User: How does this starting antibody Fv sit on its target, a DksA C4-type domain-containing protein from Gammaproteobacteria?

Starting design: VH: EVQLVESGGGLVQPGGSLRLSCAASGFTHNRYFIHWVRQAPGKGLEWVARILMSSTYTRYADSVKGRFTISADTSKNTAYLQMNSLRAEDTAVYYCAKSNIGFWGWYFDVWGQGTLVTVSS VL: DIQMTQSPSSLSASVGDRVTITCRASQDLDDDGLNFLAWYQQKPGKAPKLLIYWADYLESGVPSRFSGSGSGTDFTLTISSLQPEDFATYYCQQYLSPTLTFGQGTKVEIK

Target: MPRDITHKKSHHNAQGPRAMTDDELISEFTRLAERDGKTVLEVGVVTWGGAHSHSPELSWKAFRQWSRPPTNERLAAAQMKALETSRFFRVCRHCKERVNAGHMLDQEICQSCAEKELGVTF

A model of the two together, with the target as the first chain:
């Protein structure tokens, strides 16, 4: 029997939850920052903050930097490269959706699929 | 500070049973795996079983399947290893160890100090 | 199961020496550019301690003289300048498979 699921996705409404597109992942998990006079593309990885965190947090990691602001083409290429970098994002082998690395349960399945298919309760 | 403490080891005859406990402290949530890893005297490390502390999601090594059962009491942040039909080759120091939920994989960042199980006539 | 084979089984070295330990997996441990291999140090009478994960990422608090390298099936742990406290047995471990396996260990003795 499936267990009662007490954690719902934030988009649980009449339209139902949906996977994030690449553009949505870029919007939520990448940012430009100014560091020591350089433009830096940072990538946010969801973490559970070890034993002391009560909720997930974003840990922002430097990924690419430029001495001058990048062109839109260079920025888009770097953002796409970030999505393809497995320490930041993984593709769930069950649902085939790309998710933040911290939203995986393990190397293969995302937390959403684990709730639905394995009866895991978060 | 995150800590794991094993207990319940002892001397038992072949065919007997024993229950080990792994008490976890310093956690504010149950979103991690607890594993049991054993080491026979003078030998290497052998992974035995794991459980996701927030669930009944378990996995066992083939050498213990059907004889050992891993479980958890999340209200006590404690995992258990029920060992039945014990054999001489189960003699080992039993460690519990932690891995993180998420992409991090099943490598063990926190270990207990171990509890000795001796299976002997 | 993925079999992990370490070499050598034991070695003796002097303080200051560069020490290398190898680990070979029976299957490729690469998944999407990451290698699912960890290294542990175990001193007599103590629990193992994590040194390296993902083949070449150093765990926080581990001295920088430790490093990992390799990919696919062949991996190396290097101690760049051996110290007296590095007397221990070292284990590799794969975590690509849901069934986790360790190498048989390499004992490092200080001359």
């Amino acid at each position: 029997m499936p267990r009662d699921i007490t954690h719902k996705k934030s988009h649980h409404n009449a339209q139902g939850p949906r996977a994030m597109t690449d553009d949505e992942l870029i919007s939520e998990f990448t940012r430009l920052a100014e560091r020591d006079g350089k433009t830096v593309l940072e990538v946010g990885v969801v973490t559970w903050g070890g034993a002391h965190s009560h909720s997930p947090e974003l840990s922002w990691k430097a990924f690419r930097q430029w001495s001058r602001p990048p062109t839109n083409e260079r920025l888009a290429a770097a953002q796409m490269k970030a999505l393809e970098t497995s320490r930041f994002f993984r593709v769930c082998r069950h649902c085939k959706e790309r998710v933040n690395a911290g939203h995986m349960l393990d190397q293969e399945i995302c937390q959403s699929c684990a709730e639905k298919e394995l009866g895991v309760t978060f | 500070e995150v800590q794991l403490v094993e207990s319940g080891g002892g001397l038992v005859q072949p065919g007997g049973s024993l229950r080990l406990s792994c008490a976890a402290s310093g956690f504010t949530h149950n979103r991690y795996f607890i594993h049991w890893v054993r080491q026979a005297p003078g030998k290497g490390l052998e992974w035995v079983a794991r459980i996701l502390m927030s669930s009944t999601y378990t996995r066992y090594a083939d050498s213990v399947k059907g004889r050992f059962t891993i479980s958890a009491d999340t209200s006590k942040n404690t995992a258990y290893l029920q060992m039945n039909s014990l054999r001489a080759e189960d003699t080992a120091v039993y460690y519990c160890a932690k891995s993180n939920i998420g992409f991090w994989g099943w490598y063990f960042d926190v270990w207990g100090q171990g509890t000795l199980v001796t299976v002997s006539s | 199961d993925i079999q992990m084979t370490q070499s050598p089984s034991s070695l003796s070295a002097s303080v200051g020496d560069r020490v290398t330990i190898t680990c070979r997996a029976s299957q490729d441990l690469d998944d999407d550019g990451l290698n699912f291999l960890a290294w542990y140090q175990q001193k007599p009478g103590k629990a193992p301690k994590l040194l390296i994960y993902w083949a070449d990422y150093l765990e926080s608090g581990v001295p920088s003289r430790f490093s990992g390298s390799g990919s696919g099936t062949d991996f190396t742990l290097t101690i760049s300048s051996l110290q007296p406290e590095d007397f221990a047995t070292y284990y590799c471990q794969q975590y690509l498979s849901p069934t986790l396996t360790f190498g048989q260990g390499t004992k490092v003795e200080i001359k």

Expert: Heavy F33, L52, Y57 and I101 surround target L105, part of a hydrophobic surface that includes W48 and F122. Heavy G102 and F103 make backbone hydrogen bonds to the target, while the light chain meets its polar S86, R87, R90 and Q107. Numbering is sequential along each chain. All structures, and all judgments of whether an edit helps, harms or preserves binding, are computed rather than measured.

User: What does light D to W at position 32 do?

Expert: Light D32 touches target S86 and hydrogen-bonds to it through its backbone. The calculation strongly disfavors the edit. No reliable pose emerges, perhaps because tryptophan is too bulky for this polar edge.

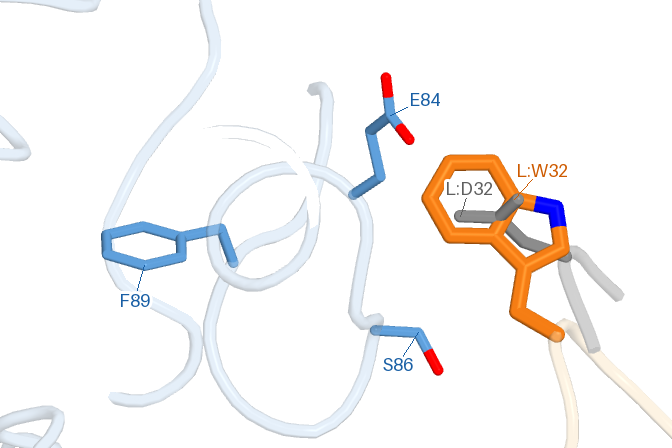
Light D to W at position 32, with the old side chain gray, the new one orange, and target E84, S86 and F89 blue. These views use one predicted model apiece and draw its polar contacts as dashes; some don't hold up in repeat predictions, and the text doesn't count them.

User: And heavy F to W at position 103?

Expert: The phenylalanine lies against target S86, R87, R90, A101 and M104. Predicted binding is about the same, so the edit is not kept. Tryptophan still reaches R87, R90 and A101, suggesting either aromatic ring can serve, although the backbone bond to A101 goes.

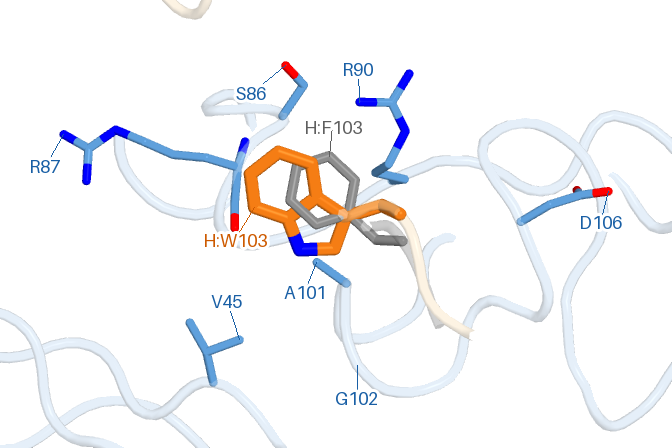
Heavy F to W at position 103, near target R87, R90 and A101.

User: What about heavy F to V at position 33?

Expert: This ring rests on target L105. With valine, predicted binding is far weaker. The pose becomes uncertain; a shorter side chain probably cannot cover that leucine.

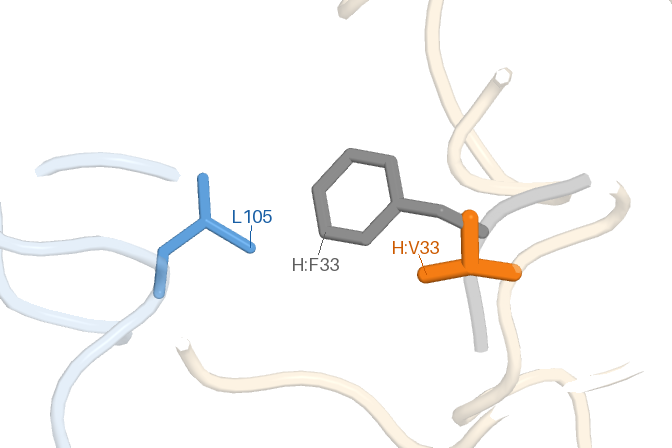
Heavy F to V at position 33, beside target L105.

User: How does heavy I to V at position 101 fare?

Expert: The isoleucine contacts target W48, L105, Q111 and F122. The calculation finds little difference, and isoleucine stays. Valine retains only L105, so the contacts do not explain the tolerance.

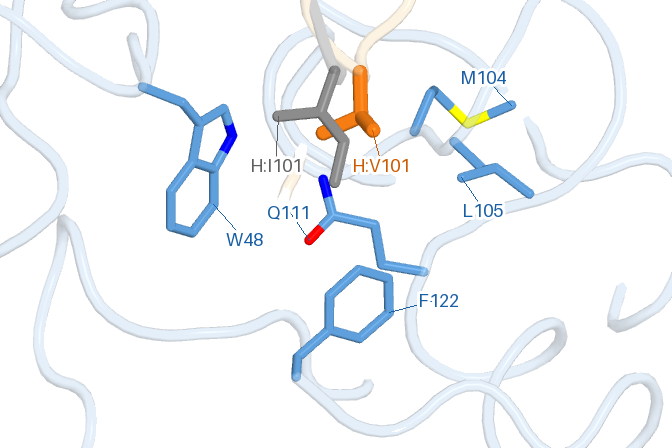
Heavy I to V at position 101, among target W48, L105, Q111 and F122.

User: What happens with heavy L to R at position 52?

Expert: The leucine nestles against target L105, V120 and F122. Arginine is predicted to weaken binding greatly. The complex has no dependable arrangement, plausibly because burying a charge among hydrophobic residues is costly.

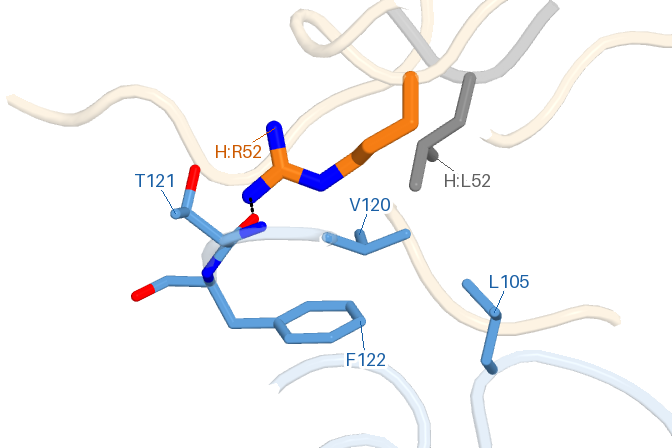
Heavy L to R at position 52, facing target L105, V120 and F122.

User: And heavy Y to A at position 57?

Expert: The tyrosine leans on target L105 and L118. Alanine is disfavored by the calculation. Its placement is unclear, but a methyl group presumably cannot span both leucines.

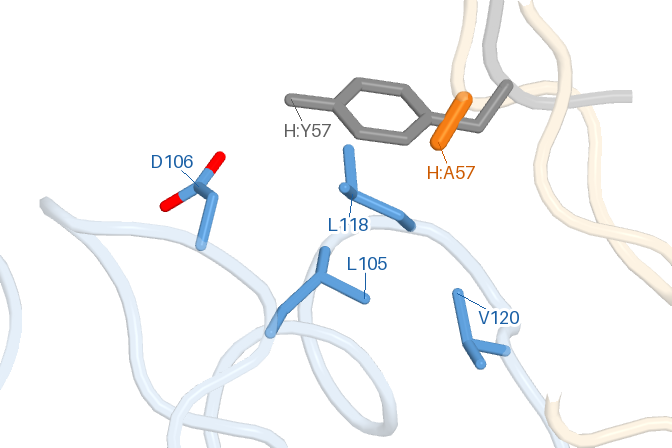
Heavy Y to A at position 57, near target L105 and L118.

User: What comes of heavy R to S at position 31?

Expert: The arginine touches target W48 and F122. Predicted binding is stronger, and this variant becomes the current lead. Serine keeps only W48, while heavy T28 loses target H54 and heavy F103 loses target S86. Those losses do not explain the gain; removing a bulky charge from an aromatic patch may help.

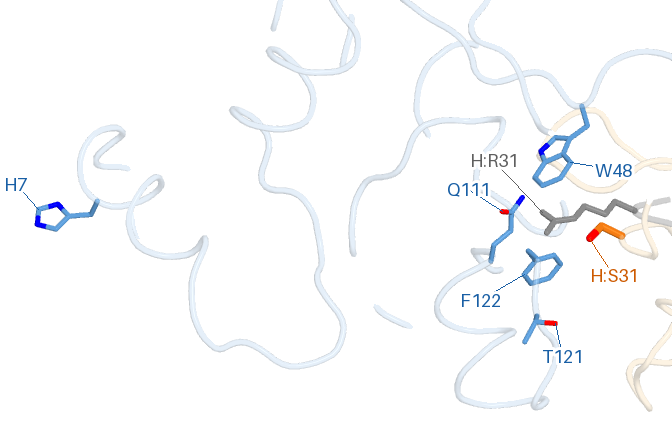
Heavy R to S at position 31, beside target W48 and F122.

User: On that lead, what does heavy I to V at position 101 do?

Expert: Here the isoleucine meets target W48, L105 and F122. In this trial, valine is predicted to weaken binding. It holds L105 and F122 but loses W48. Possibly the extra reach of isoleucine matters more once heavy R31 no longer covers the same patch.

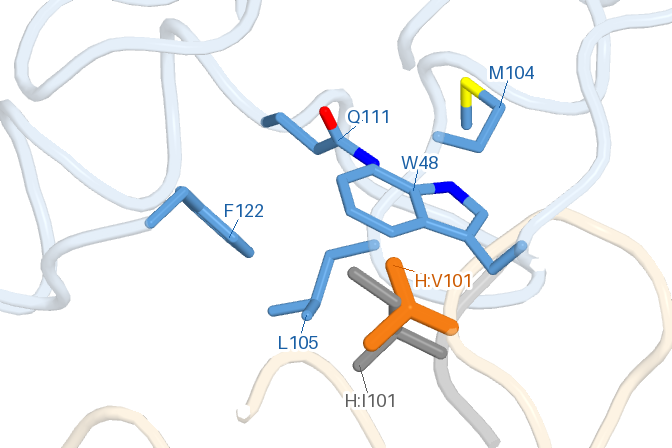
Heavy I to V at position 101, with target W48, L105 and F122.

User: How about heavy S to G at position 55?

Expert: The serine only grazes target V120. Predicted binding is essentially unchanged, and the current lead stands. Glycine brushes V120 just as lightly, suggesting the hydroxyl contributes little.

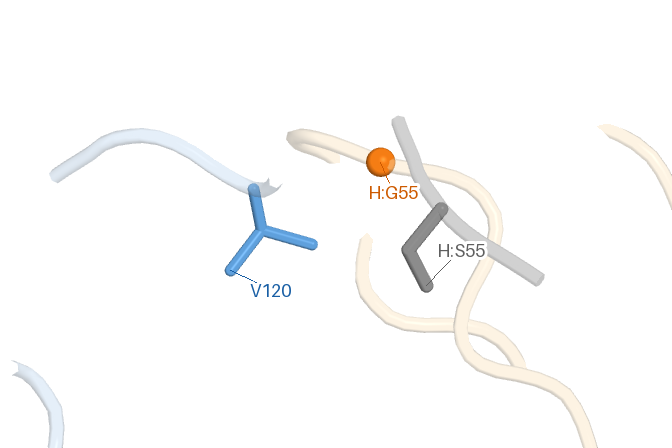
Heavy S to G at position 55, near target V120.

User: And heavy F to A at position 33?

Expert: The phenylalanine still covers target L105. Alanine is heavily disfavored by the calculation. No trustworthy pose results, likely because removing the ring leaves a gap beside L105.

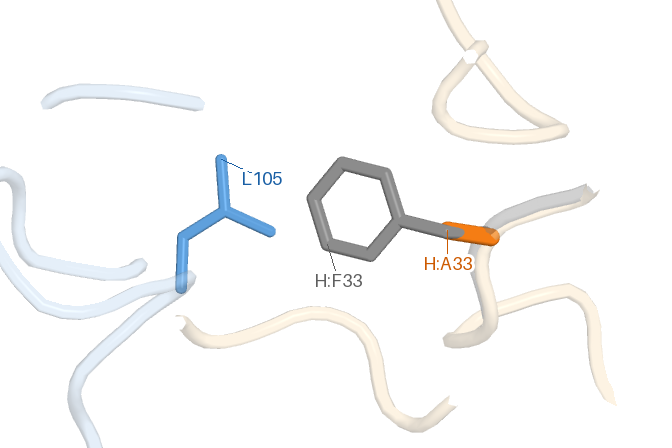
Heavy F to A at position 33, laid onto the earlier design's pose beside target L105.

User: What about heavy F to I at position 33?

Expert: This replaces the same ring against target L105. Predicted binding is much weaker. The pose is unresolved, as with valine and alanine, so hydrophobicity alone seems insufficient without the ring's size and flat shape.

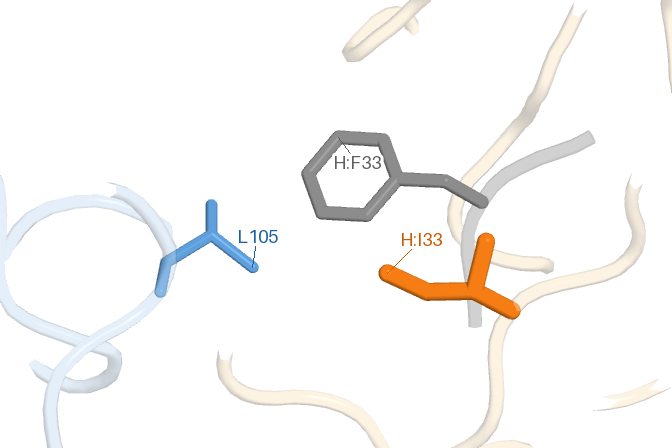
Heavy F to I at position 33, next to target L105.

User: What does heavy W to N at position 106 change?

Expert: The tryptophan lies against target D106. The calculation favors neither version, so tryptophan remains. Asparagine makes no lasting contact, but heavy R50 gains a salt bridge to target D106, and light L96 a backbone hydrogen bond to target Q107. These may offset the loss.

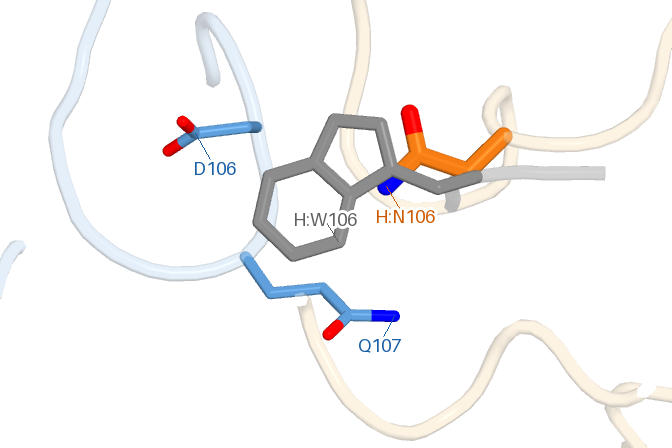
Heavy W to N at position 106, by target D106 and Q107.

User: And heavy Y to W at position 57?

Expert: In the current lead, the tyrosine touches target L105 and L118 and hydrogen-bonds to D106. Tryptophan is predicted to weaken binding sharply. It yields no credible pose. Since alanine also loses, the site probably suits tyrosine's particular size and hydroxyl.

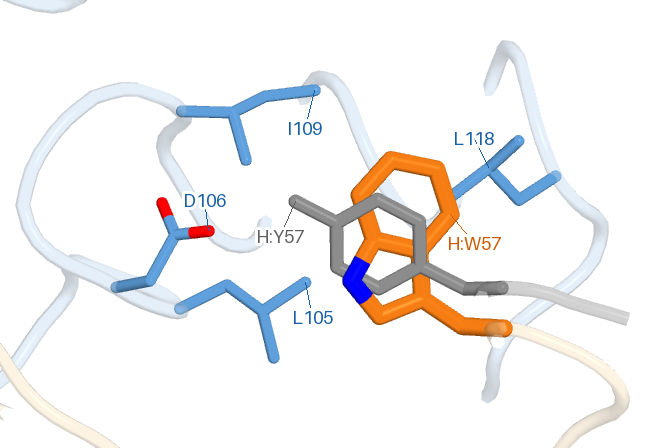
Heavy Y to W at position 57, among target L105, D106 and L118.

User: How does light P to L at position 98 fare?

Expert: The proline scarcely reaches target E108. The calculation strongly favors leucine, which joins heavy S31 in the current lead. It lies along target D106, Q107 and E108, probably filling space that proline leaves open. Elsewhere, heavy R50 gains a salt bridge to target D106, heavy I101 reaches target Q111, and heavy F103 trades target M104 and Q107 for R87. Heavy G102 loses its bond to target L105.

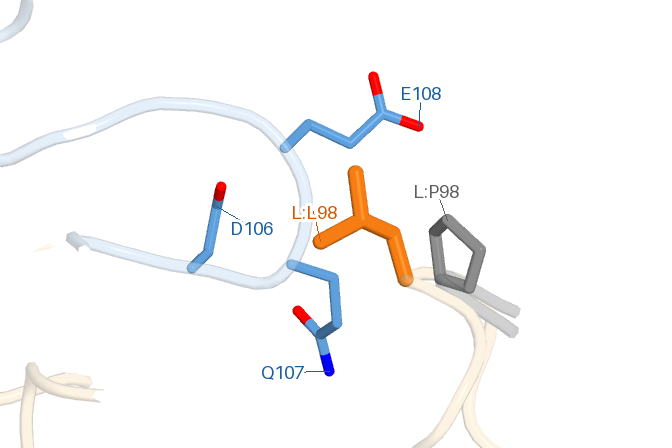
Light P to L at position 98, along target D106, Q107 and E108.

User: What about heavy G to S at position 102?

Expert: The glycine shares a backbone hydrogen bond with target M104. Serine makes predicted binding far weaker. The binder cannot be placed reliably; such close backbone pairing may leave no room for a side chain.

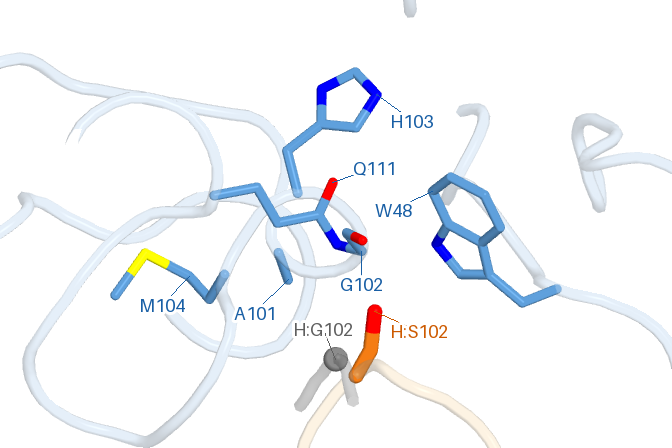
Heavy G to S at position 102, near target W48, A101 and M104.

User: And light L to D at position 98?

Expert: The leucine contacts target D106, Q107 and E108. Aspartate is strongly disfavored by the calculation. It has no stable target contact, and the heavy R50 salt bridge disappears. Lost packing and repulsion from target D106 and E108 are likely causes.

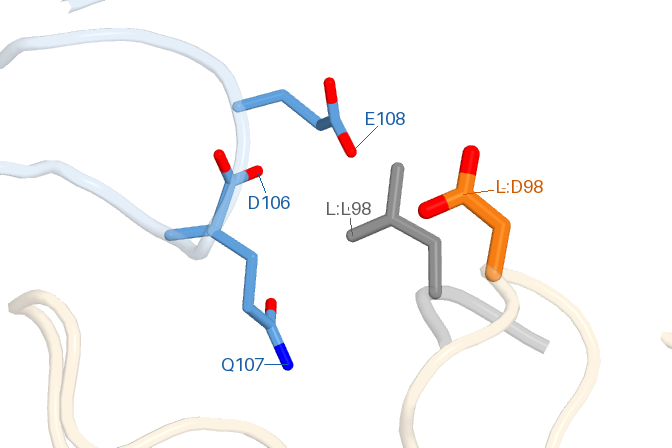
Light L to D at position 98, facing target D106, Q107 and E108.

User: What does heavy G to Y at position 102 do?

Expert: The glycine again pairs with the backbone of target M104. Tyrosine is predicted to weaken binding severely. No convincing pose forms. Together with serine, this suggests a need for glycine's small size or backbone flexibility.

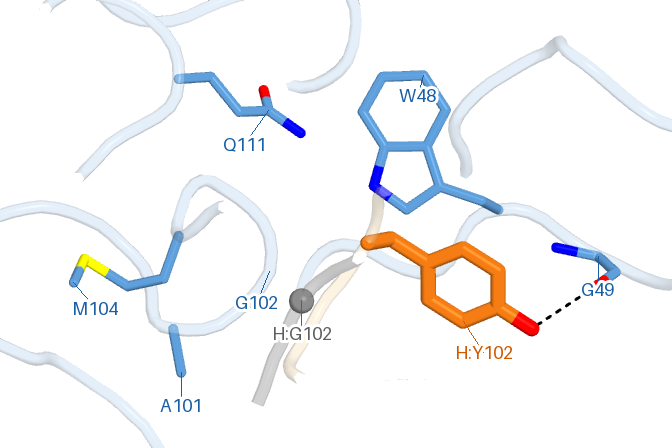
Heavy G to Y at position 102, beside target W48, M104 and Q111.

User: Which design comes out best overall?

Expert: It combines heavy R to S at position 31 with light P to L at position 98. Its predicted binding is far stronger than the starting design's, and its interface is modelled with confidence.

Final design: VH: EVQLVESGGGLVQPGGSLRLSCAASGFTHNSYFIHWVRQAPGKGLEWVARILMSSTYTRYADSVKGRFTISADTSKNTAYLQMNSLRAEDTAVYYCAKSNIGFWGWYFDVWGQGTLVTVSS VL: DIQMTQSPSSLSASVGDRVTITCRASQDLDDDGLNFLAWYQQKPGKAPKLLIYWADYLESGVPSRFSGSGSGTDFTLTISSLQPEDFATYYCQQYLSLTLTFGQGTKVEIK

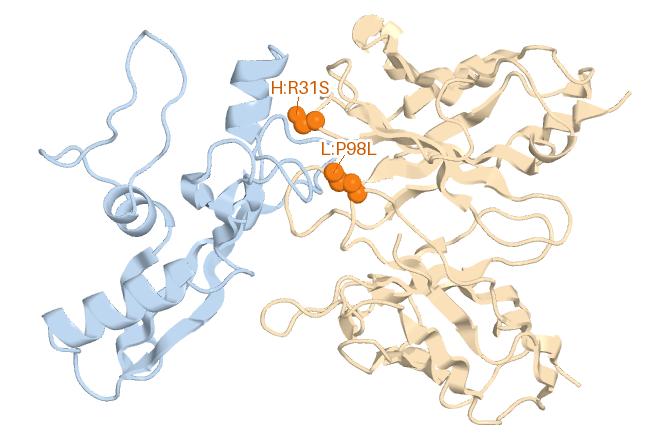
The final complex, with the target pale blue, the binder pale orange, and the changed side chains, heavy S31 and light L98, as orange spheres.

User: What does this target want from a binder?

Expert: The predictions favor a closely fitted hydrophobic cradle around target L105, made of heavy F33, L52, Y57 and I101, with isoleucine also reaching target W48. They favor glycine at heavy 102 for backbone pairing, small serine over arginine at heavy 31, and nonpolar leucine at light 98 against the target's D106 to E108 loop. Acidic light D31 and D32 complement target R90 and R87 in the final model.

There appears to be latitude for tryptophan at heavy 103, glycine at heavy 55 and asparagine at heavy 106. The predictions argue against losing the ring at heavy 33, resizing heavy 57, shortening heavy 101 alongside S31, adding a side chain at heavy 102, or placing a bulky aromatic at light 32, a positive charge at heavy 52 or a negative one at light 98.